Substitutions in a minibinder against a Myxococcota GAF domain-containing protein

The starting design was a 69-residue minibinder that laid two helices and their connecting loop against a GAF domain-containing protein from Myxococcota. All structures and binding effects described here were computed, and none was measured.

Target sequence: MRAALDGERDAVAIEATLACLLWETLVQTNWCGFYRRVGDRTLAVGPYQGTMGCLRIDFDRGVCGACARTHEVQLVPDVSRFPGHIACDDRTRSELVVPVVVGGELRAVLDLDSPHLAAFDRAEADLLVALVADVFAGATF

Starting design: MARRSRSGRPLSPAEREELYMMVRLYKLLRLFGPSPPGREALRRYVEKIVERYGEDEVEEVIREVERER

Folding the sequences together gives this model.
Amino acid sequence: MRAALDGERDAVAIEATLACLLWETLVQTNWCGFYRRVGDRTLAVGPYQGTMGCLRIDFDRGVCGACARTHEVQLVPDVSRFPGHIACDDRTRSELVVPVVVGGELRAVLDLDSPHLAAFDRAEADLLVALVADVFAGATF
Amino acid sequence: MARRSRSGRPLSPAEREELYMMVRLYKLLRLFGPSPPGREALRRYVEKIVERYGEDEVEEVIREVERER
Repeated sequence: MRAALDGERDAVAIEATLACLLWETLVQTNWCGFYRRVGDRTLAVGPYQGTMGCLRIDFDRGVCGACARTHEVQLVPDVSRFPGHIACDDRTRSELVVPVVVGGELRAVLDLDSPHLAAFDRAEADLLVALVADVFAGATF
Repeated sequence: MARRSRSGRPLSPAEREELYMMVRLYKLLRLFGPSPPGREALRRYVEKIVERYGEDEVEEVIREVERER
């Protein structure tokens, strides 16, 4: 079994590597990457794969903002039904956002977008929540 | 016991593509090594795949994906 991150602790390196690997695996995505918390209530784009998305997302807006406010995974089978959705890419129909919480503090969110309705399910969400907890546990931001 | 295709019929091409993606995600996440919560999540994920697609189909696809580099 390969050790993909080999004890890496730098958060940006973890984010870039995970975005790359998830992009290669989750073929249904049209965006796969991280938004990093900057300041009190703003997310800024971090490492990602896909077409250019939003540069900044306020905690008050979008699925990523909801994830950041709540520290809870957001599994959205149809973004057109999500109040306050931000359309960074017109093609997106469903979205999964996973919080990166380290030491009780929200540091980033993992954002997965798909042009297909209900492209992600609870089993995938639970698996990615556990993955994120594992790989970021010792990370330095 | 291992008769777990939801319909009892062969999987459609779309269903097989979904199964390959799920198994590739499973293989990927094994690369990050085991913490107890992570191993439990992987176990439950495989159980869900088997419940949805049946043991025989899942075992076949696992063998195929394990042969990939």

The binder's first helix set Met21, Leu25, Leu28, Leu29 and Phe32 against a largely hydrophobic target surface that included Leu21, Leu22, Leu26, Leu127, Leu131 and Val135. The backbone of binder Leu31 hydrogen-bonded to that of target Ala4, and the loop's Ser35 to target Asp134. From the second helix, Ala41, Leu42, Tyr45 and Lys48 covered target Ala123, Glu124 and Leu127, while Arg52 formed a salt bridge with target Asp121. Each trial put binder substitutions into the working design, the best one up to that point.

With Arg24Tyr, the binder was predicted to bind the target far worse. Arg24, in the first helix, had only grazed target Thr25, yet the variant could not be placed reliably on the target. So light a contact did not explain the loss.

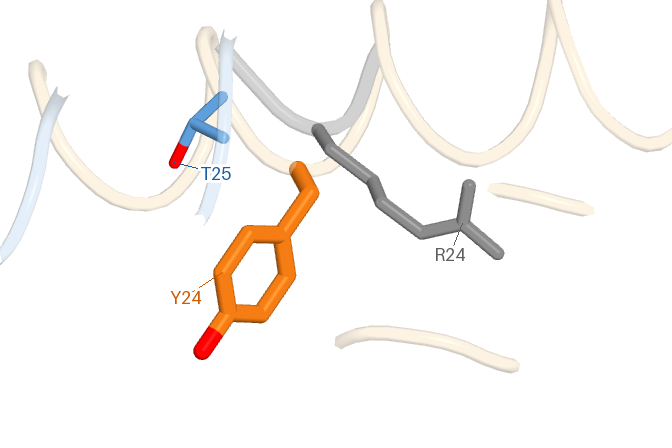
Arg24Tyr beside target Thr25, with the old side chain in gray, the new one in orange and target residues in blue. Only one of the repeated predictions is pictured each time, with dashes for its possible hydrogen bonds; the discussion ignores those that don't recur across predictions.

Gly38Val pushed predicted binding upward. The glycine, early in the second helix, had hardly reached target Ala130 and Asp134. Valine rested against both, and binder Phe32 gained contact with target Leu21. A small nonpolar side chain probably filled space that glycine had left empty. Val38 entered the working design.

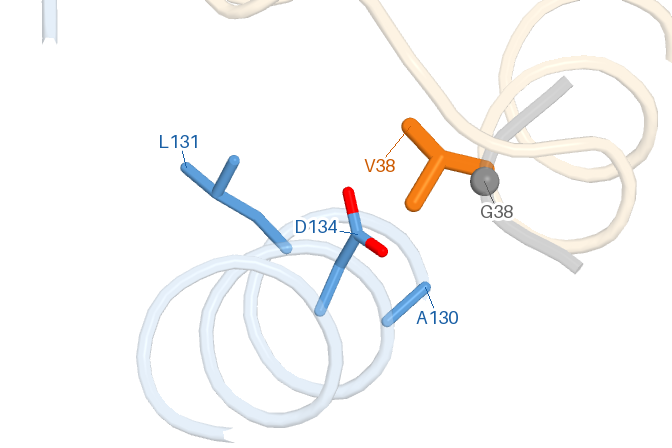
Gly38Val with target Ala130, Leu131 and Asp134.

Next to the working design, the Leu42Val variant was expected to bind worse. Leucine had reached from the second helix to target Leu127, which the shorter valine only brushed. The salt bridge from binder Arg52 to target Asp121 also disappeared.

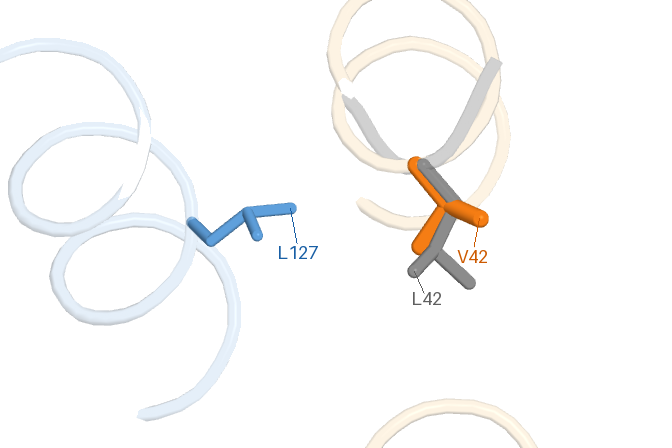
Leu42Val with target Leu127.

Leu42Glu appeared detrimental to modelled binding. Glutamate also kept little contact with target Leu127, and new contacts from binder Ala41 to that leucine and Lys48 to target Asp121 did not compensate. Together with valine, this suggested that the position needed both reach and a nonpolar tip.

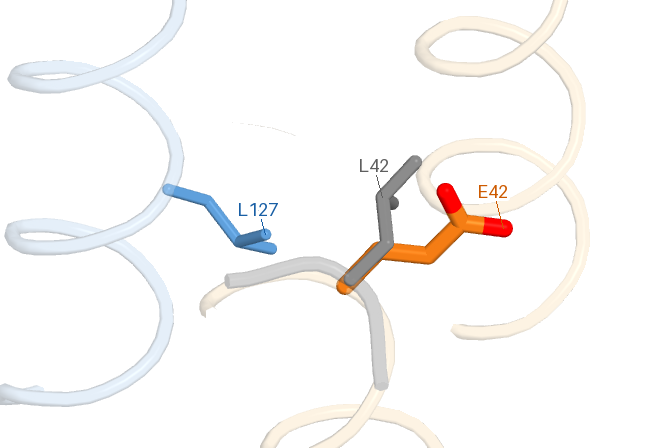
Leu42Glu with target Leu127.

If Leu25Asn was made, the computed binding became far weaker. Binder Leu25, in the first helix, had sat among target Thr25, Leu26, Glu124 and Leu127, and with asparagine no dependable arrangement emerged. A polar amide was probably ill suited to burial between the target's leucines.

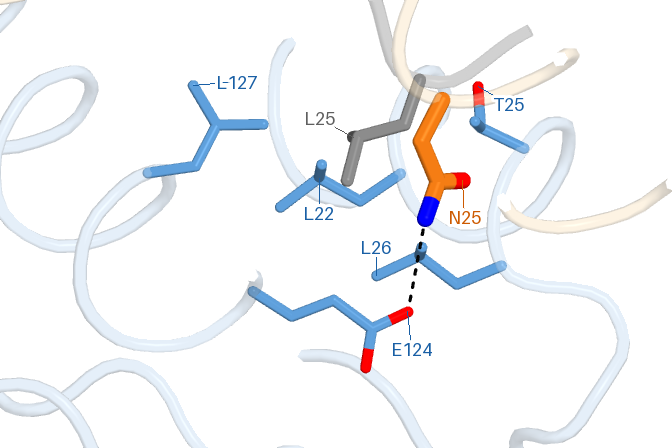
Leu25Asn with target Leu22, Thr25, Leu26, Glu124 and Leu127.

Leu25Ile drove predicted binding sharply downward. Isoleucine still met target Thr25, Leu26 and Glu124 but missed Leu127, and binder Met21 came away from target Leu26. Since isoleucine matches leucine in size and hydrophobicity but branches nearer the backbone, shape seemed to matter here too.

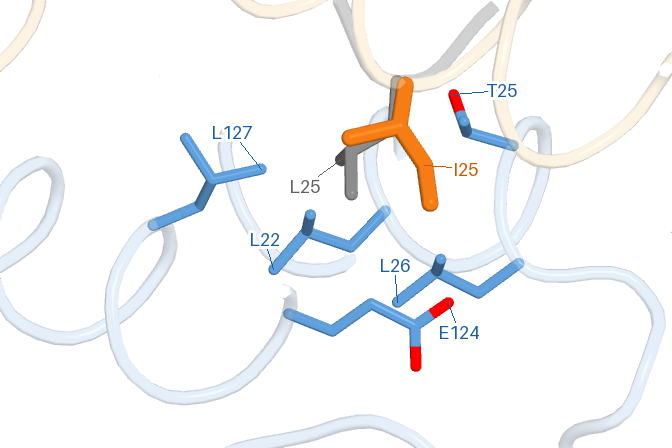
Leu25Ile with target Leu22, Thr25, Leu26, Glu124 and Leu127.

Compared with the working design, the Tyr45Met variant bound far worse in the prediction. The tyrosine in the second helix had spanned target Ala123, Glu124 and Leu127, whereas methionine left the binder's position uncertain. A flexible chain may have been a poor replacement for a broad, flat ring.

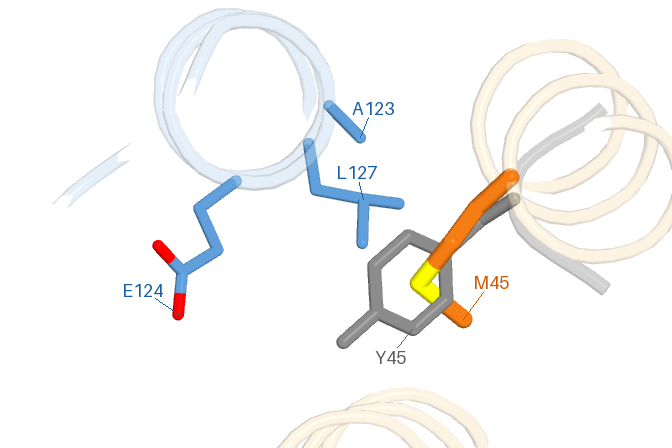
Tyr45Met with target Ala123, Glu124 and Leu127.

Leu28Phe appeared strongly detrimental to predicted binding. This first-helix leucine had touched target Leu21 and Leu22, and phenylalanine kept only Leu21. Binder Met21 shifted from target Leu26 to Val27, Phe32 left target Leu21, and the backbone bond from Leu31 to target Ala4 broke, although Ala41 gained target Leu127. The ring seemed to unsettle its neighbours in this version of the interface.

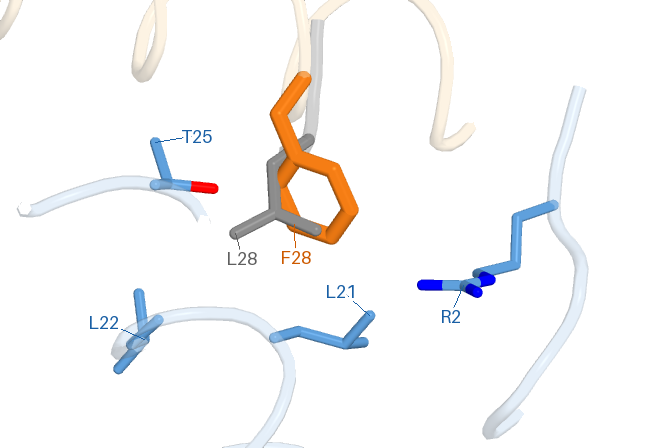
Leu28Phe with target Arg2, Leu21, Leu22 and Thr25.

With Arg24Glu + Arg30Ile + Tyr45Ile, the binder was expected to bind far worse, and no trustworthy complex emerged. Arg24 had only skimmed target Thr25, Arg30 in the same helix had no lasting partner, and Tyr45 had covered target Ala123, Glu124 and Leu127. Losing the ring was a plausible cause, but the substitutions could not be separated.

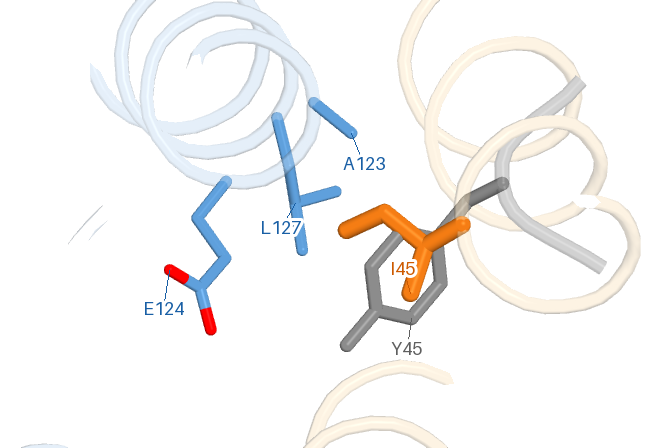
Tyr45Ile with target Ala123, Glu124 and Leu127.

Leu25Gln + Arg30Gln + Val38Thr sent computed binding steeply downward, leaving the binder without a settled placement. Polar groups replaced both the leucine beside target Leu26 and Leu127 and the valine beside target Ala130 and Asp134, while Arg30 had no regular contact to lose. The result fitted a need for nonpolar packing without singling out either site.

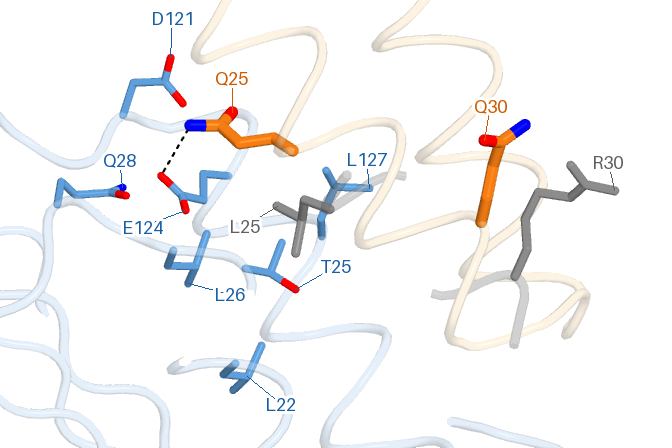
Leu25Gln + Arg30Gln with target Leu22, Thr25, Leu26, Gln28, Asp121, Glu124 and Leu127.

Against the working design, the Pro34Arg variant was predicted to bind worse. The loop proline had lightly touched target Asp134, and arginine only grazed that residue and target Arg2. Binder Ala41 gained target Leu127, but the hydrogen bonds from Leu31 and Ser35 and the Arg52 salt bridge were lost. Proline's rigidity may have helped position the loop.

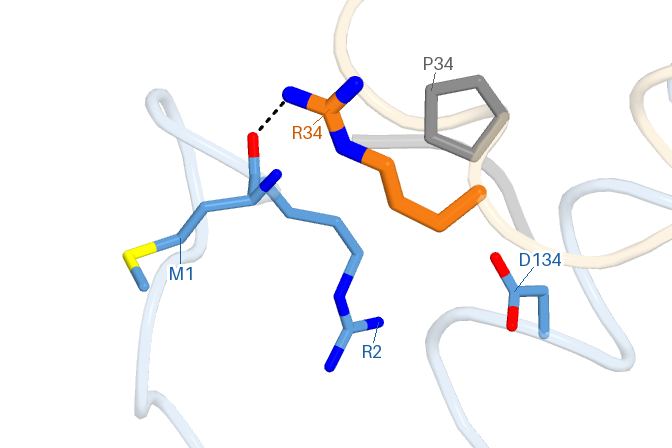
Pro34Arg with target Met1, Arg2 and Asp134.

Leu25His + Lys48Ser + Arg52Leu appeared very harmful to modelled binding and gave no credible docking arrangement. It removed the leucine beside target Leu26 and Leu127, the lysine lying on target Ala123 and the arginine paired with target Asp121. Packing and charge pairing changed together, so their shares remained unknown.

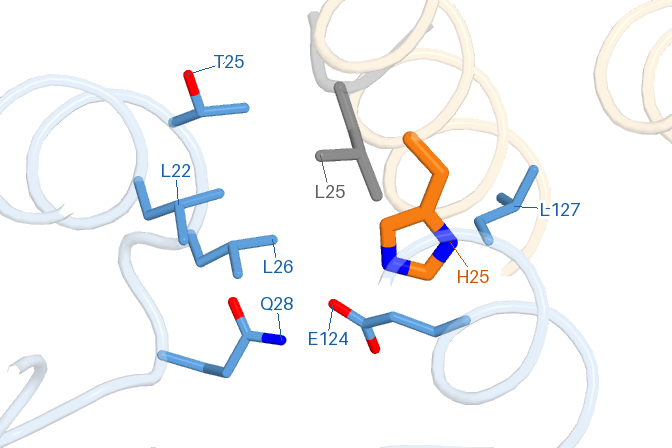
Leu25His with target Leu22, Thr25, Leu26, Gln28, Glu124 and Leu127.

If Pro34Lys was made, the binder was expected to bind worse. Position 34 went from a glancing contact to a backbone hydrogen bond with target Asp134. However, binder Leu31 lost its bond to target Ala4, Phe32 left target Leu18, and Met21 left target Gln28. As with arginine, a freer loop may have cost more than it gained.

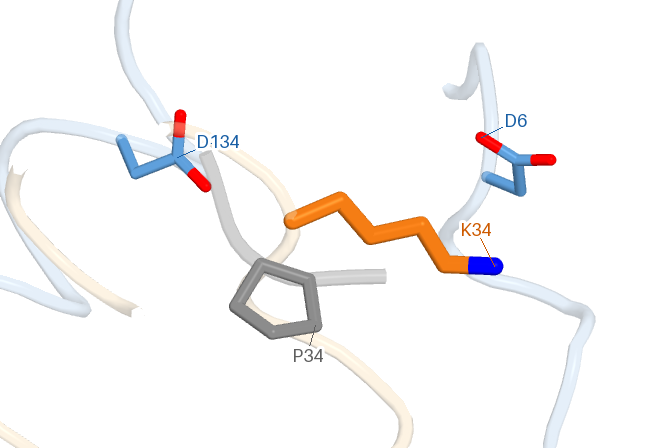
Pro34Lys with target Asp6 and Asp134.

Met22Lys pushed predicted binding strongly upward. The methionine, in the first helix, had no persistent partner on the target, whereas lysine formed salt bridges with target Asp121 and Glu124. Its long, positively charged side chain evidently suited this acidic patch, and no other contact was given up. Lys22 joined Val38 in the working design.

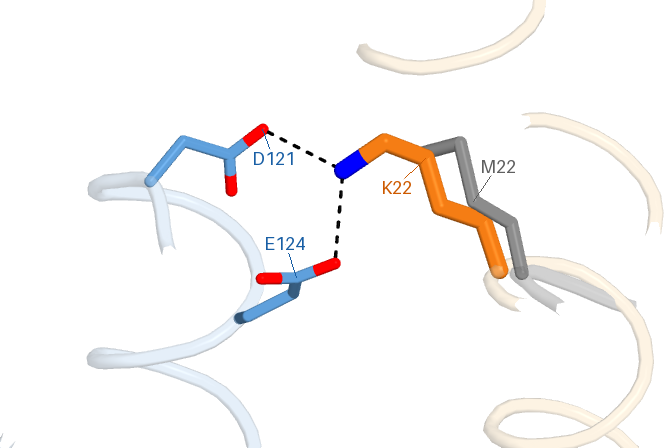
Met22Lys with target Asp121 and Glu124.

Next to the working design, the Pro37Ala variant was computed to bind about equally well. Proline, at the start of the second helix, had just brushed target Ala130. Alanine made no consistent contact, and binder Phe32 lost target Val135, apparently at little cost. Pro37 was kept.

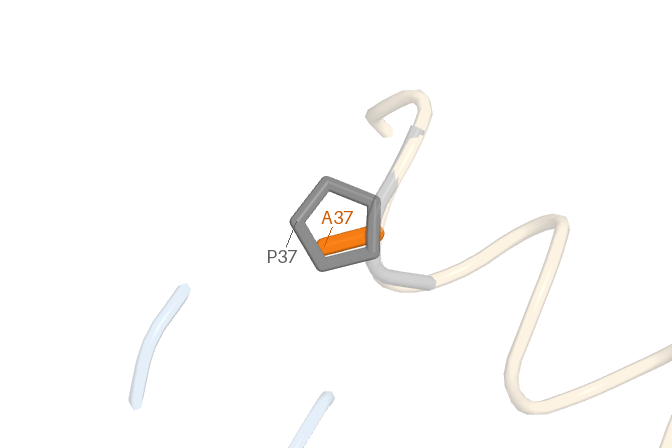
Pro37Ala, with no target residue near enough to be drawn.

Met21Thr + Phe32Tyr + Arg69Gln appeared beneficial to predicted binding. Binder Met21 had lain against target Gln28, and threonine met target Leu26 instead. Tyrosine, late in the first helix, kept phenylalanine's contacts with target Leu131 and Val135, exchanged Ala4, Leu5, Leu18 and Leu21 for Met1 and Arg2, and hydrogen-bonded to Asp134. The binder's terminal residue stayed clear of the target throughout. Binder Leu25 lost target Glu124, Leu28 lost target Leu22, and the Leu31 backbone bond disappeared. A ring with a hydroxyl plausibly suited a hydrophobic patch bordered by aspartate, but no substitution was tested alone. All three were carried forward.

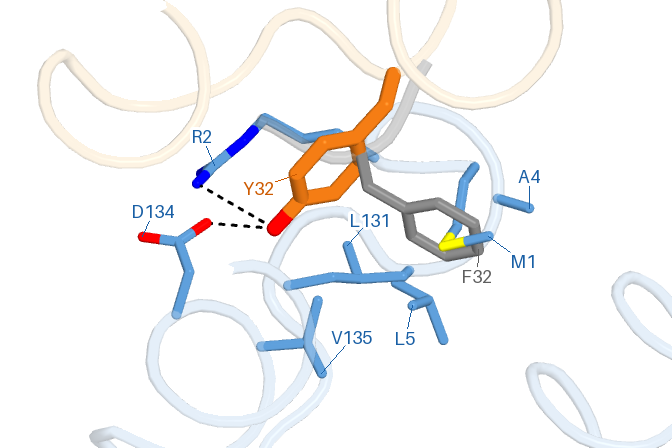
Phe32Tyr with target Met1, Arg2, Ala4, Leu5, Leu131, Asp134 and Val135.

With Leu28Tyr, the binder was predicted to bind about as well as before. Leucine had by then rested on target Met1 and Leu21, and tyrosine moved to target Thr25. Binder Val38 gained target Leu131, while Leu25 lost target Leu26 and Tyr32 lost target Leu131 and its bond to Asp134. The contacts did not explain why this ring was tolerated when phenylalanine had not been, though the working design had changed in between. Leu28 stayed.

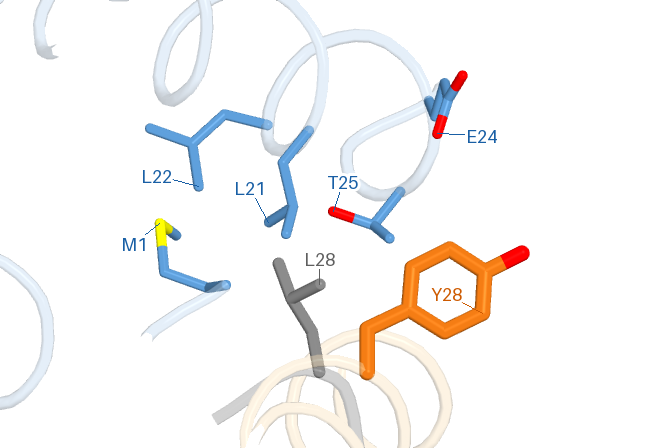
Leu28Tyr with target Met1, Leu21, Leu22, Glu24 and Thr25.

Leu25Trp pulled modelled binding far downward. Tryptophan kept target Leu26 and Leu127, gave up Thr25 and reached Leu112, Glu124 and Leu128. Binder Leu28 picked up target Thr25, but Thr21 left target Leu26, and the salt bridges from Lys48 to target Asp126 and Arg52 to target Asp121 broke. The bulky ring probably displaced its surroundings, again pointing to a site fitted to leucine.

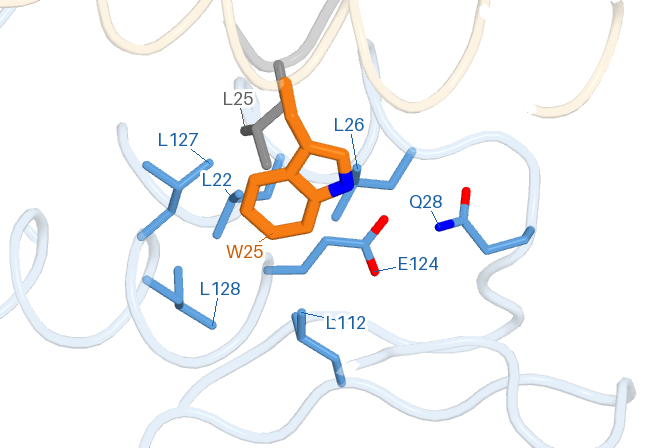
Leu25Trp with target Leu22, Leu26, Gln28, Leu112, Glu124, Leu127 and Leu128.

Beside the working design, the Tyr45Ala variant was expected to bind worse. Alanine kept target Leu127 but lost Ala123 and Glu124. Binder Tyr26 replaced Leu25 against target Leu127, and Tyr32 shifted from target Leu131 and Asp134 toward Leu5 and Leu21. The ring's coverage again seemed useful, though it was unclear why alanine cost less than methionine had in an earlier design.

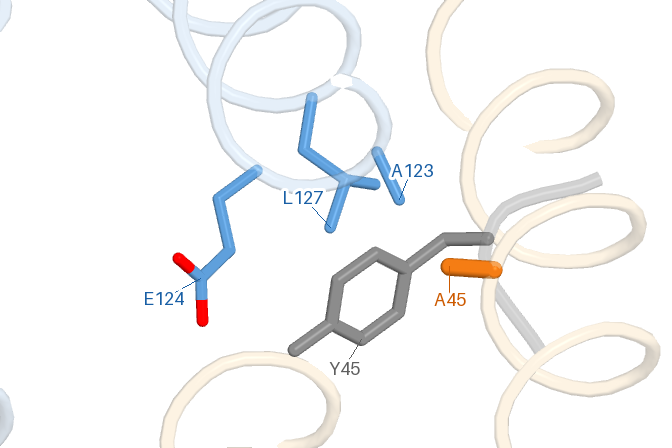
Tyr45Ala with target Ala123, Glu124 and Leu127.

The best design overall carried Met21Thr + Met22Lys + Phe32Tyr + Gly38Val + Arg69Gln. It was predicted to bind far better than the start, with a confidently modelled interface.

Final design: MARRSRSGRPLSPAEREELYTKVRLYKLLRLYGPSPPVREALRRYVEKIVERYGEDEVEEVIREVEREQ

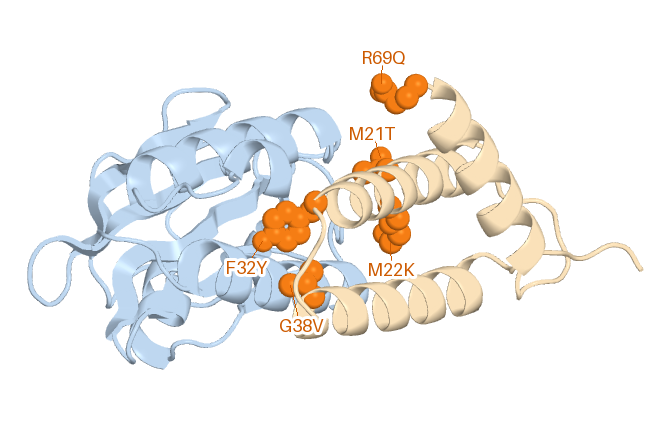
The whole final complex, with the target in pale blue, the binder in pale orange and the side chains that differ from the start as orange spheres.

The predictions favored a closely fitted hydrophobic centre around target Leu26, Leu127 and Leu131, carried by binder Leu25, Leu29, Leu42 and Tyr45. Position 25 preferred leucine to polar, differently branched or bulkier replacements. Position 42 called for a nonpolar chain long enough to reach target Leu127, and position 45 did best with tyrosine's ring. Leu29 was never varied. Toward target Asp134, the predictions favored valine over glycine at binder position 38 and proline in the loop at 34. Tyr32 and Ser35 supplied hydrogen bonds there, although tyrosine's own benefit was not isolated.

At the acidic edge, the predictions favored long, positive side chains, most clearly binder Lys22 between target Asp121 and Glu124. Binder Lys48 and Arg52 paired with target Asp126 and Asp121 but were never changed individually. The substitutions to avoid were any of those tried at binder positions 25, 42 and 45, basic residues in place of Pro34, tyrosine at 24 and phenylalanine at 28. Extra contacts from one side chain did not ensure better predicted binding when its neighbours lost theirs.